Side-chain changes in a minibinder against an Escherichia coli glycosyltransferase

The target is a glycosyltransferase from Escherichia coli, and the binder is a minibinder of 70 residues.

Target sequence: MSWSHYRLSKQKDPETLLLAVEKLLNENVNVKLTLVGDGELKEQLESRFKRQDGRIIFHGWSDNIVNILKVNDLFILPSLWEGMPLAILEALSCGLPCIVTNIPGNNSLIEDGYNGCLFEIRDCQLLSQKIMSYVGKPELIAQQSTNARSFILKNYGLVKRNNKVRQLYDN

Starting binder sequence: RRFIRIILYPESQADGGRWTEEEIRRHALHIAEGMADNGDELDPEDLYEILKDLVDEYEEAADDDDDDDD

Folding the sequences together gives this model.
Amino acid sequence: MSWSHYRLSKQKDPETLLLAVEKLLNENVNVKLTLVGDGELKEQLESRFKRQDGRIIFHGWSDNIVNILKVNDLFILPSLWEGMPLAILEALSCGLPCIVTNIPGNNSLIEDGYNGCLFEIRDCQLLSQKIMSYVGKPELIAQQSTNARSFILKNYGLVKRNNKVRQLYDN
Amino acid sequence: RRFIRIILYPESQADGGRWTEEEIRRHALHIAEGMADNGDELDPEDLYEILKDLVDEYEEAADDDDDDDD
């Protein structure tokens, strides 16, 4: 079963995110959470956190991840550890500010206050505070969305990497 | 009035924390697709090469830190 790597696993620590969002929902903060993926924790977490108001959705696996990212405002990756977290680059390319744990890999891609925020592993209280910093601030979200795409262009665009290669291909 | 829509997308490395070439290519395609929706066209093959280099450098640095006695 090596093809299903969109797993709600201990590594990704979805419980910390669910606790942070549940706290906000209990305080009547206007948020909605979608968790993409399957895996060993999905059934357990869905049973614990399912809501009648539809504010926490366990989506399951998707082969349309770019389309799903584009209809959201924030990407959150609460991982306990990562290699190089390429999913952050996908979210940034879709214009999503990212709230991620302050761990190696994550902290090389997210500049606090520019294209997202950092928080500490397992700290659901701090995570809820970081989410709250965007609530009611559409201009901040829009600015960091622009910054997210600019980060991709600056660091992964053809112009930054090799102008000679671009000239050859552009004719 | 409008609620904040939050997503977690738990992409994980297949092989013990290492990215395969197929996974890196899939991410490159997704990045290119995300950028193209905003009118920014990036070549997926160029992205693949950049991502491959990034991943290789990250994995080499992690290995050196574990074994470096200096």
């Amino acid at each position: 079963m090596s093809w299903s790597h969109y797993r709600l696993s201990k590594q990704k620590d979805p419980e910390t995110l669910l606790l942070a969002v549940e706290k906000l929902l209990n305080e009547n903060v206007n948020v909605k959470l979608t968790l993409v993926g399957d895996g060993e924790l999905k059934e357990q977490l869905e049973s614990r956190f399912k809501r009648q108001d539809g504010r926490i959705i366990f989506h399951g696996w998707s082969d349309n991840i770019v389309n799903i990212l584009k209809v959201n405002d924030l990407f959150i990756l609460p991982s306990l550890w990562e290699g190089m977290p390429l999913a952050i680059l996908e979210a940034l390319s879709c214009g999503l500010p990212c709230i991620v744990t302050n761990i190696p890999g994550n902290n090389s891609l997210i500049e606090d206050g520019y294209n997202g925020c950092l928080f500490e592993i397992r700290d659901c209280q701090l995570l809820s505070q970081k989410i709250m910093s965007y609530v009611g601030k559409p201009e901040l979200i829009a600015q960091q969305s622009t910054n997210a795409r600019s980060f991709i262009l600056k660091n992964y665009g053809l112009v930054k990497r090799n102008n000679k290669v671009r000239q050859l291909y552009d004719n | 009035r409008r609620f904040i829509r939050i997503i977690l997308y738990p992409e994980s490395q297949a092989d013990g924390g290492r990215w395969t070439e197929e996974e890196i290519r899939r991410h490159a395609l997704h990045i290119a697709e995300g950028m193209a929706d905003n009118g920014d066209e990036l070549d997926p093959e160029d992205l693949y090469e950049i991502l491959k280099d990034l991943v290789d450098e990250y994995e080499e640095a992690a290995d050196d830190d574990d074994d470096d006695d200096d």

The site combines strands, helices and loops. The binder's strand, residues 4 to 8, runs between two target segments, Asn30 to Val36 and Asp73 to Ile76, and forms backbone hydrogen bonds with both. The following loop meets the target's N-terminal region. The binder's first helix lies across target Val66, Leu86, Glu90, Ser93 and Arg149, while its second meets target Met84, Tyr156 and Arg161.

All structures and binding effects described here are computed predictions, not measurements. Each trial alters the best binder so far, called the parent, and a change such as Ile31Glu always refers to the binder.

Trial 1. Ile31Glu puts an acid in the first helix, where isoleucine rests against target Leu89, Glu90 and Ser93. The model says that this change greatly weakens the interface, so the parent is kept. Glu31 reaches the same residues, and the likely problem is its chemistry: a carboxylate is costly to shield from water beside a leucine, and may also repel target Glu90. A new hydrogen bond from binder His27 to target Glu90 does not make up the loss.

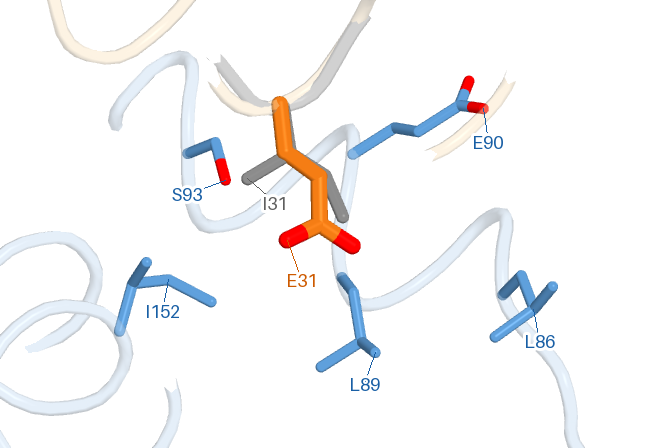
Ile31Glu near target Leu89, Glu90 and Ser93, with the old side chain in gray, the new one in orange and target residues in blue. The close-ups each come from a single predicted structure, whose polar contacts are dashed; some don't hold up in repeat predictions, and the text doesn't count them.

Trial 2. Ile31Ser/Gly34His/Ile50Glu replaces the same isoleucine, a first-helix glycine whose backbone hydrogen-bonds to target Arg149, and a second-helix isoleucine lying against target Tyr156 and Arg161. This form is predicted to grip the target less tightly and is set aside. Ser31 scarcely reaches its former neighbours. His34 meets target Val66, Leu69, Ser93 and Cys94 but lacks the bond to Arg149, and Glu50 keeps only target Tyr156. Lost nonpolar packing and crowding at position 34 are plausible causes, though their effects cannot be separated.

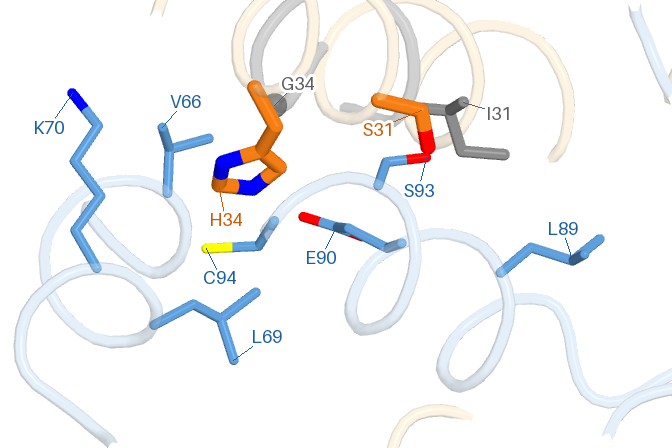
Gly34His and Ile31Ser among target Val66, Leu69, Leu89, Glu90, Ser93 and Cys94.

Trial 3. Thr20Ser removes a methyl group from a loop residue with no lasting target contact. For this variant, predicted affinity holds steady, and the parent stays. Serine also stays clear of the target, so there is probably little to gain or lose.

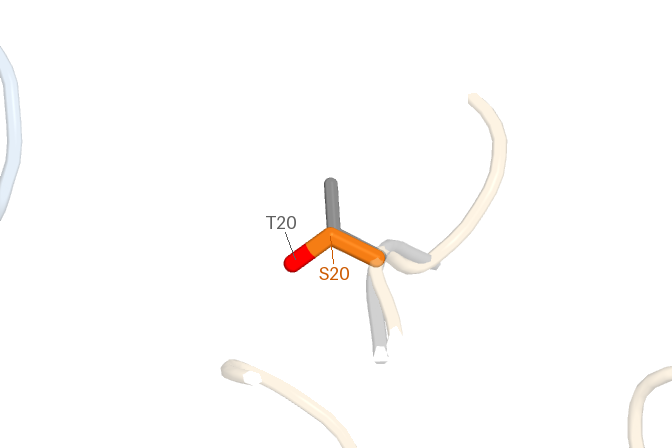
Thr20Ser, with no target residue near enough to draw.

Trial 4. Ala14Lys/His27Tyr/Asp40Gly alters two loop positions and the first helix. Binder Ala14 grazes target His5, binder His27 rests on target Leu86 and Glu90, and binder Asp40 touches target Leu153. Together the changes are predicted to make the design bind worse, and they are dropped. Lys14 hydrogen-bonds to target His5 and Tyr27 adds target Ala87, but Gly40 loses its contact. Binder His30 and Ile31 also lose packing against target Ile65 and Glu90, respectively, suggesting that the helix sits less well despite the new interactions.

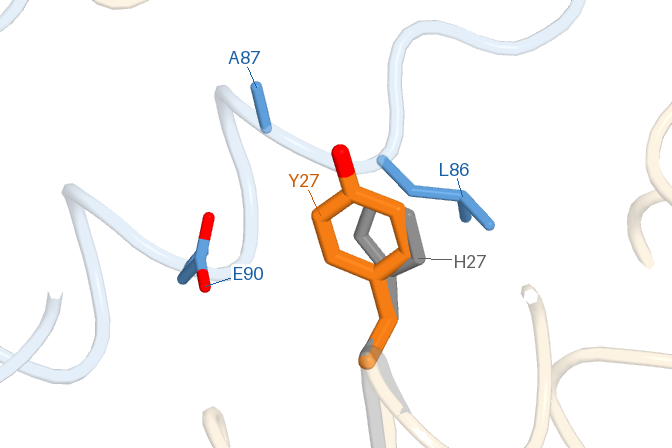
His27Tyr beside target Leu86, Ala87 and Glu90.

Trial 5. Gln13Met/Ala14Pro/Glu23Asn changes the fringe of the interface. Loop residue Gln13 brushes target Glu82, Gly83 and Met84, while loop residue Ala14 and first-helix Glu23 brush target His5. With these changes included, the binder is expected to track the parent closely, and none is kept. Met13 only skims target His5, and the other two make no lasting contact. Binder Ser12 loses its backbone bond to target His5, while binder Glu11 gains a bond to the backbone of target Leu86 but approaches the like-charged Glu82. These shifts may cancel.

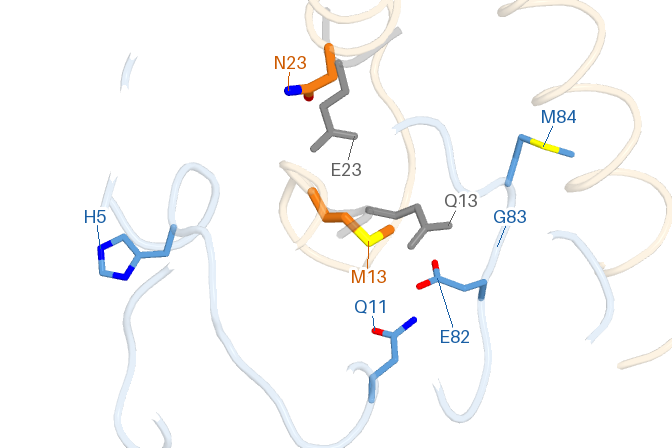
Gln13Met and Glu23Asn with target His5, Gln11, Glu82, Gly83 and Met84.

Trial 6. Phe3Tyr adds a hydroxyl to a ring just before the strand, which lies against target Asn30, Val31 and Lys32. If tested, it is predicted to come out level with the parent, which is retained. Tyr3 exchanges target Val31 for Arg55 and keeps its other neighbours, apparently an even trade.

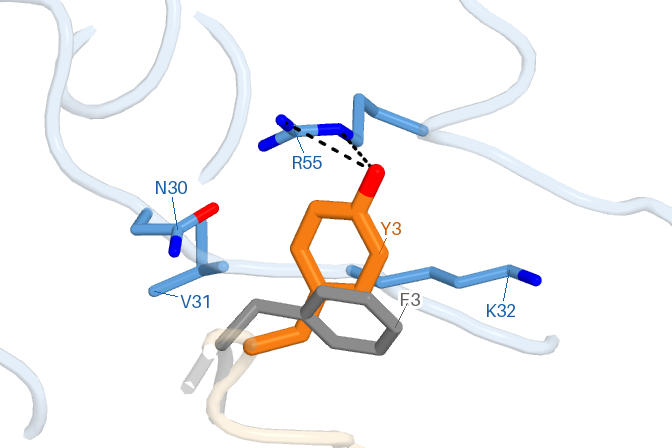
Phe3Tyr beside target Asn30, Val31, Lys32 and Arg55.

Trial 7. Phe3Arg replaces that same ring, next to target Asn30 through Lys32, with a positive side chain. The model says that the interface is about as strong as before, and Phe3 stays. Arg3 preserves the packing, although it lies near the positive target residues Lys32 and Arg55. This position seems not to require an aromatic ring.

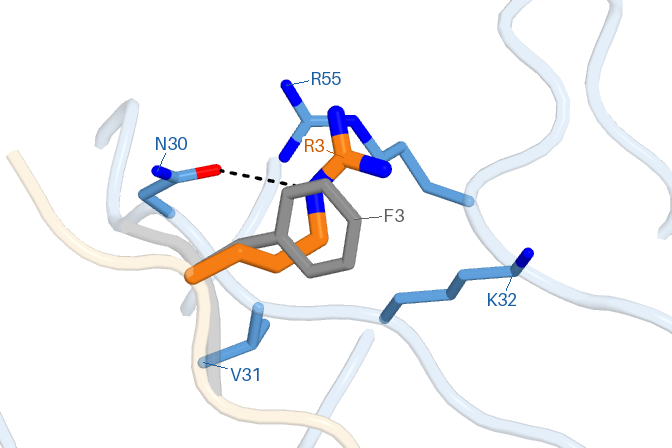
Phe3Arg beside target Asn30, Val31, Lys32 and Arg55.

Trial 8. Glu11Ser shortens and neutralizes a loop residue that touches target Tyr6 and hydrogen-bonds through its backbone to target Lys12. This form is predicted to grip the target more tightly, and it becomes the parent. Ser11 makes only glancing contact with target His5, Lys12 and Ala87. Farther away, binder Leu42, Asp43 and Asp46 gain contacts with target Tyr156, while binder Leu54 loses its own. The local contacts do not explain the gain, but removing a charge that can approach target Glu82, as in trial 5, may help.

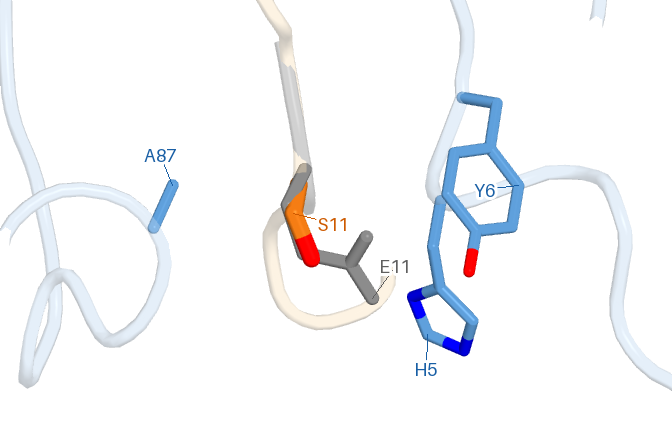
Glu11Ser near target His5, Tyr6 and Ala87.

Trial 9. Leu8Phe/Tyr9Ala/Tyr58Ala enlarges a strand residue and trims two tyrosines. In the parent, Leu8 touches target Pro14, Leu17 and Pro78. Loop residue Tyr9 touches target Tyr6, Ile65, Phe75 and Ala87 and hydrogen-bonds to Glu90. Second-helix Tyr58 meets target Gly83, Met84, Pro104 and Gly105 and bonds to the backbone of Glu82. For this variant, predicted affinity improves, and all three changes join Glu11Ser in the parent. Phe8 keeps the leucine's contacts and adds target Leu8, Lys12 and Leu35. Ala9 touches target Tyr6, Val36 and Ile65, and Ala58 only target Met84. Binder Pro10 and Ser11 gain backbone hydrogen bonds to target Arg7 and Lys12, respectively. The ring may fill a largely nonpolar pocket more completely while the alanine lets the loop settle, but no single change can be given the credit.

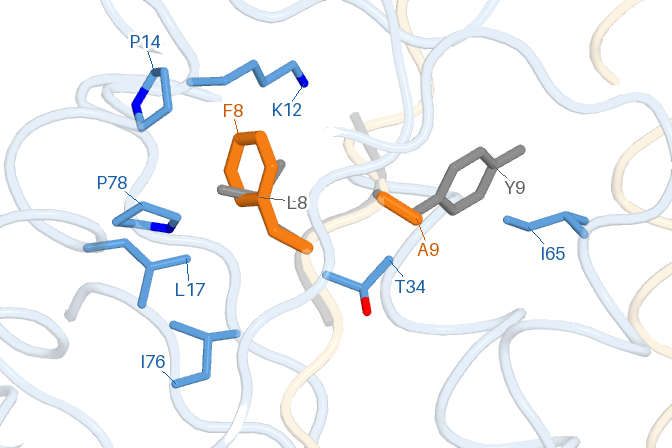
Leu8Phe and Tyr9Ala among target Lys12, Pro14, Leu17, Ile65 and Pro78.

Trial 10. His30Asn changes a first-helix residue that touches target Ile65 and Val66 and hydrogen-bonds to Glu90. The design is predicted to bind about as well as the parent, so His30 stays. Asn30 loses target Ile65 but preserves Val66 and the bond to Glu90, which suggests that a smaller polar group can do the same job.

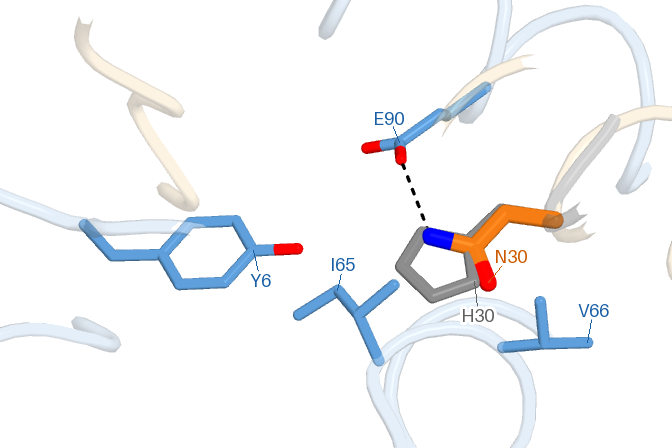
His30Asn near target Tyr6, Ile65, Val66 and Glu90.

Trial 11. Leu54Glu places an acid in the second helix, where the current parent's leucine touches target Met84 and Tyr156. With this change included, the binder is expected to stay close to the parent, and it is not adopted. Glu54 keeps both neighbours and hydrogen-bonds to target Tyr156, which binder Leu51 now touches too. These gains may offset the cost of the charge, in contrast to position 31.

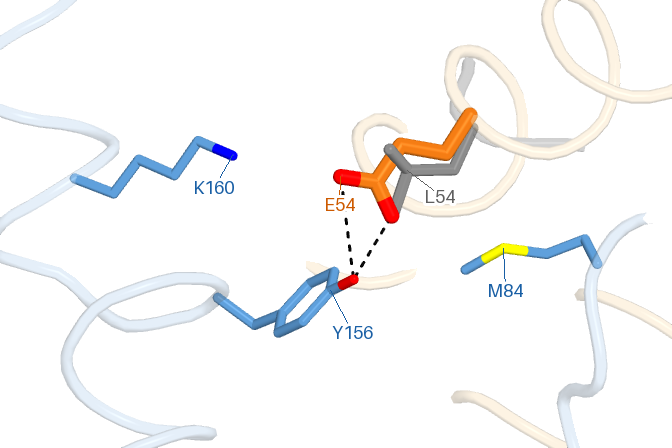
Leu54Glu near target Met84, Tyr156 and Lys160.

Trial 12. Asp15Ser removes a charge from a loop position that makes no persistent target contact. In a test, it would be expected to finish level with the parent, which stays. Ser15 is equally detached, so removing an acid does not appear to be helpful everywhere in this loop.

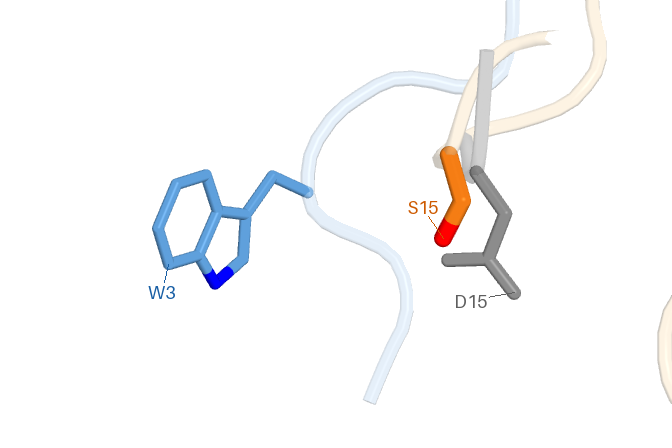
Asp15Ser with target Trp3.

Trial 13. Arg5Gln neutralizes a strand residue that touches target Asn72 and pairs with the backbone of Asp73 and Leu74. The model says that the interface remains intact, with no clear gain, and Arg5 is retained. Gln5 keeps these interactions and adds a hydrogen bond to the backbone of target Val71. Main-chain pairing probably matters more here than charge.

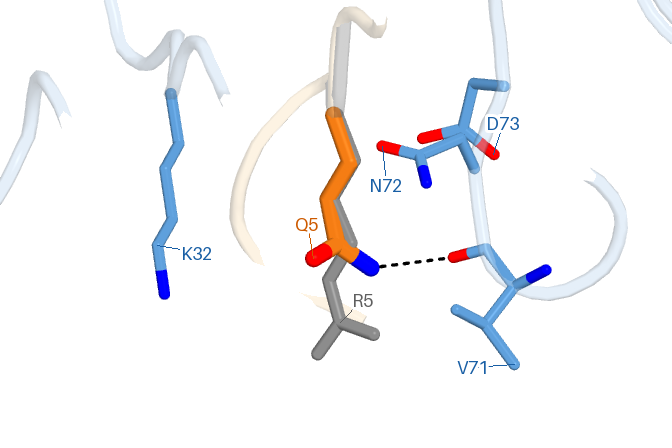
Arg5Gln beside target Lys32, Val71, Asn72 and Asp73.

Trial 14. Ile6Leu moves the branch point of a strand side chain lodged among target Val31, Leu33, Ile76 and Ile131. This form is predicted to grip about as tightly as the parent and is not carried forward. Leu6 maintains the backbone pairing and trades target Val31 for Lys32 and Leu74. The nonpolar pocket seems to accept either shape.

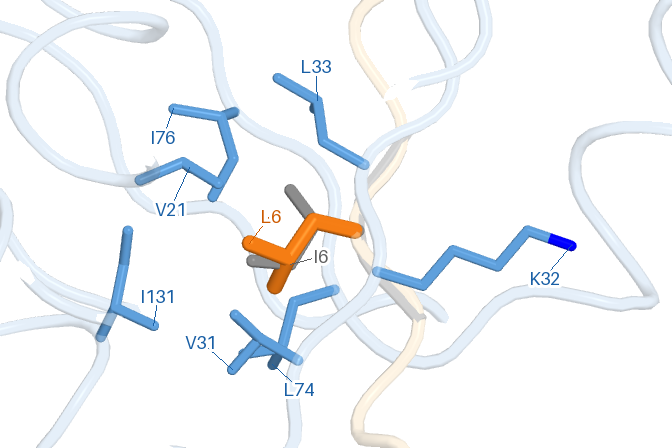
Ile6Leu among target Val31, Leu33, Leu74, Ile76 and Ile131.

Trial 15. Ile4Asn/Ile7Val/Ala62Met alters two strand residues and a second-helix alanine with no regular target contact. Ile4 touches target Leu74 and Val135 and pairs with Asn30 and Lys32, while Ile7 touches target Thr34, Ile68, Leu69, Asn72 and Phe75. For this variant, computed affinity is little changed, and the parent stands. Asn4 loses target Leu74 and the backbone bond to Asn30, Val7 loses target Thr34 and Ile68, and Met62 just reaches target Gly83. The contacts do not explain why these losses cost so little.

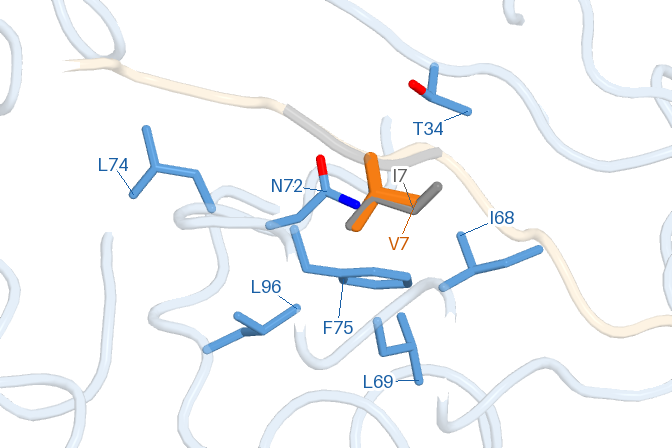
Ile7Val, as part of the triple change, among target Thr34, Ile68, Leu69, Asn72 and Phe75.

Trial 16. Ile7Val alone shortens that same strand isoleucine, whose backbone pairs with target Leu74 and Ile76. The prediction is that it binds much as the parent does, so Ile7 remains. Val7 again gives up target Thr34 and Ile68 but keeps Leu69, Asn72, Phe75 and the pairing, which appear to be sufficient.

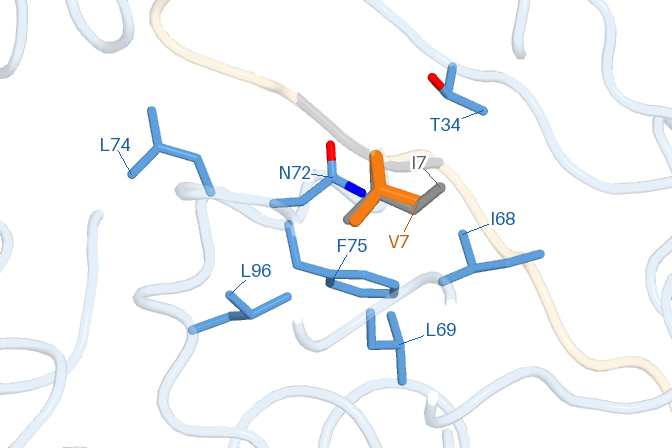
Ile7Val alone among target Thr34, Ile68, Leu69, Asn72 and Phe75.

The best design is the one from trial 9, carrying Leu8Phe/Tyr9Ala/Glu11Ser/Tyr58Ala. It is predicted to bind far better than the starting design, and its interface is modelled with confidence.

Final binder sequence: RRFIRIIFAPSSQADGGRWTEEEIRRHALHIAEGMADNGDELDPEDLYEILKDLVDEAEEAADDDDDDDD

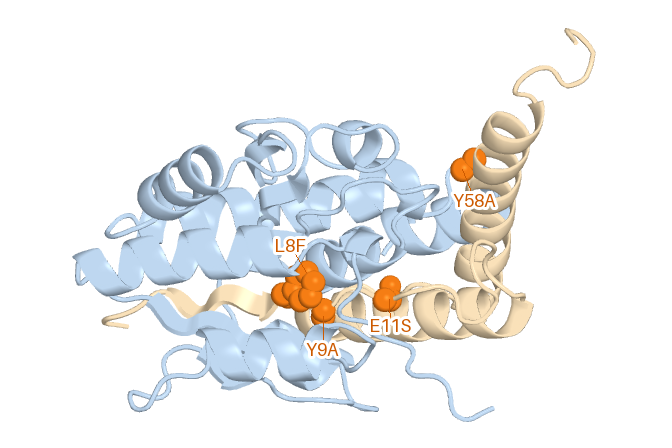
The final complex, with the target in pale blue, the binder in pale orange and the side chains of Leu8Phe/Tyr9Ala/Glu11Ser/Tyr58Ala as orange spheres.

The predictions favor a binder whose residues 4 to 8 pair with the target's backbone on both sides, with nonpolar side chains at 6, 7 and 8. Isoleucine or leucine serves at 6, and isoleucine or valine at 7, while positions 3 and 5 tolerate changes of charge. Phenylalanine at 8 is favored in combination with alanines at 9 and 58, and a small, neutral serine is preferred to glutamate at 11.

In the first helix, the predictions favor nonpolar Ile31 against target Leu89, Glu90 and Ser93, and accept histidine or asparagine at 30 as a hydrogen-bond partner for target Glu90. The best design also retains binder Met35 against target Ile152 and Leu153, and binder Ile50 and Leu54 against target Tyr156, although 54 accepts glutamate. The clearest thing to avoid is an acid at 31. The combinations Ile31Ser/Gly34His/Ile50Glu and Ala14Lys/His27Tyr/Asp40Gly are also disfavored: both add new contacts while giving up existing packing, and both are predicted to bind worse.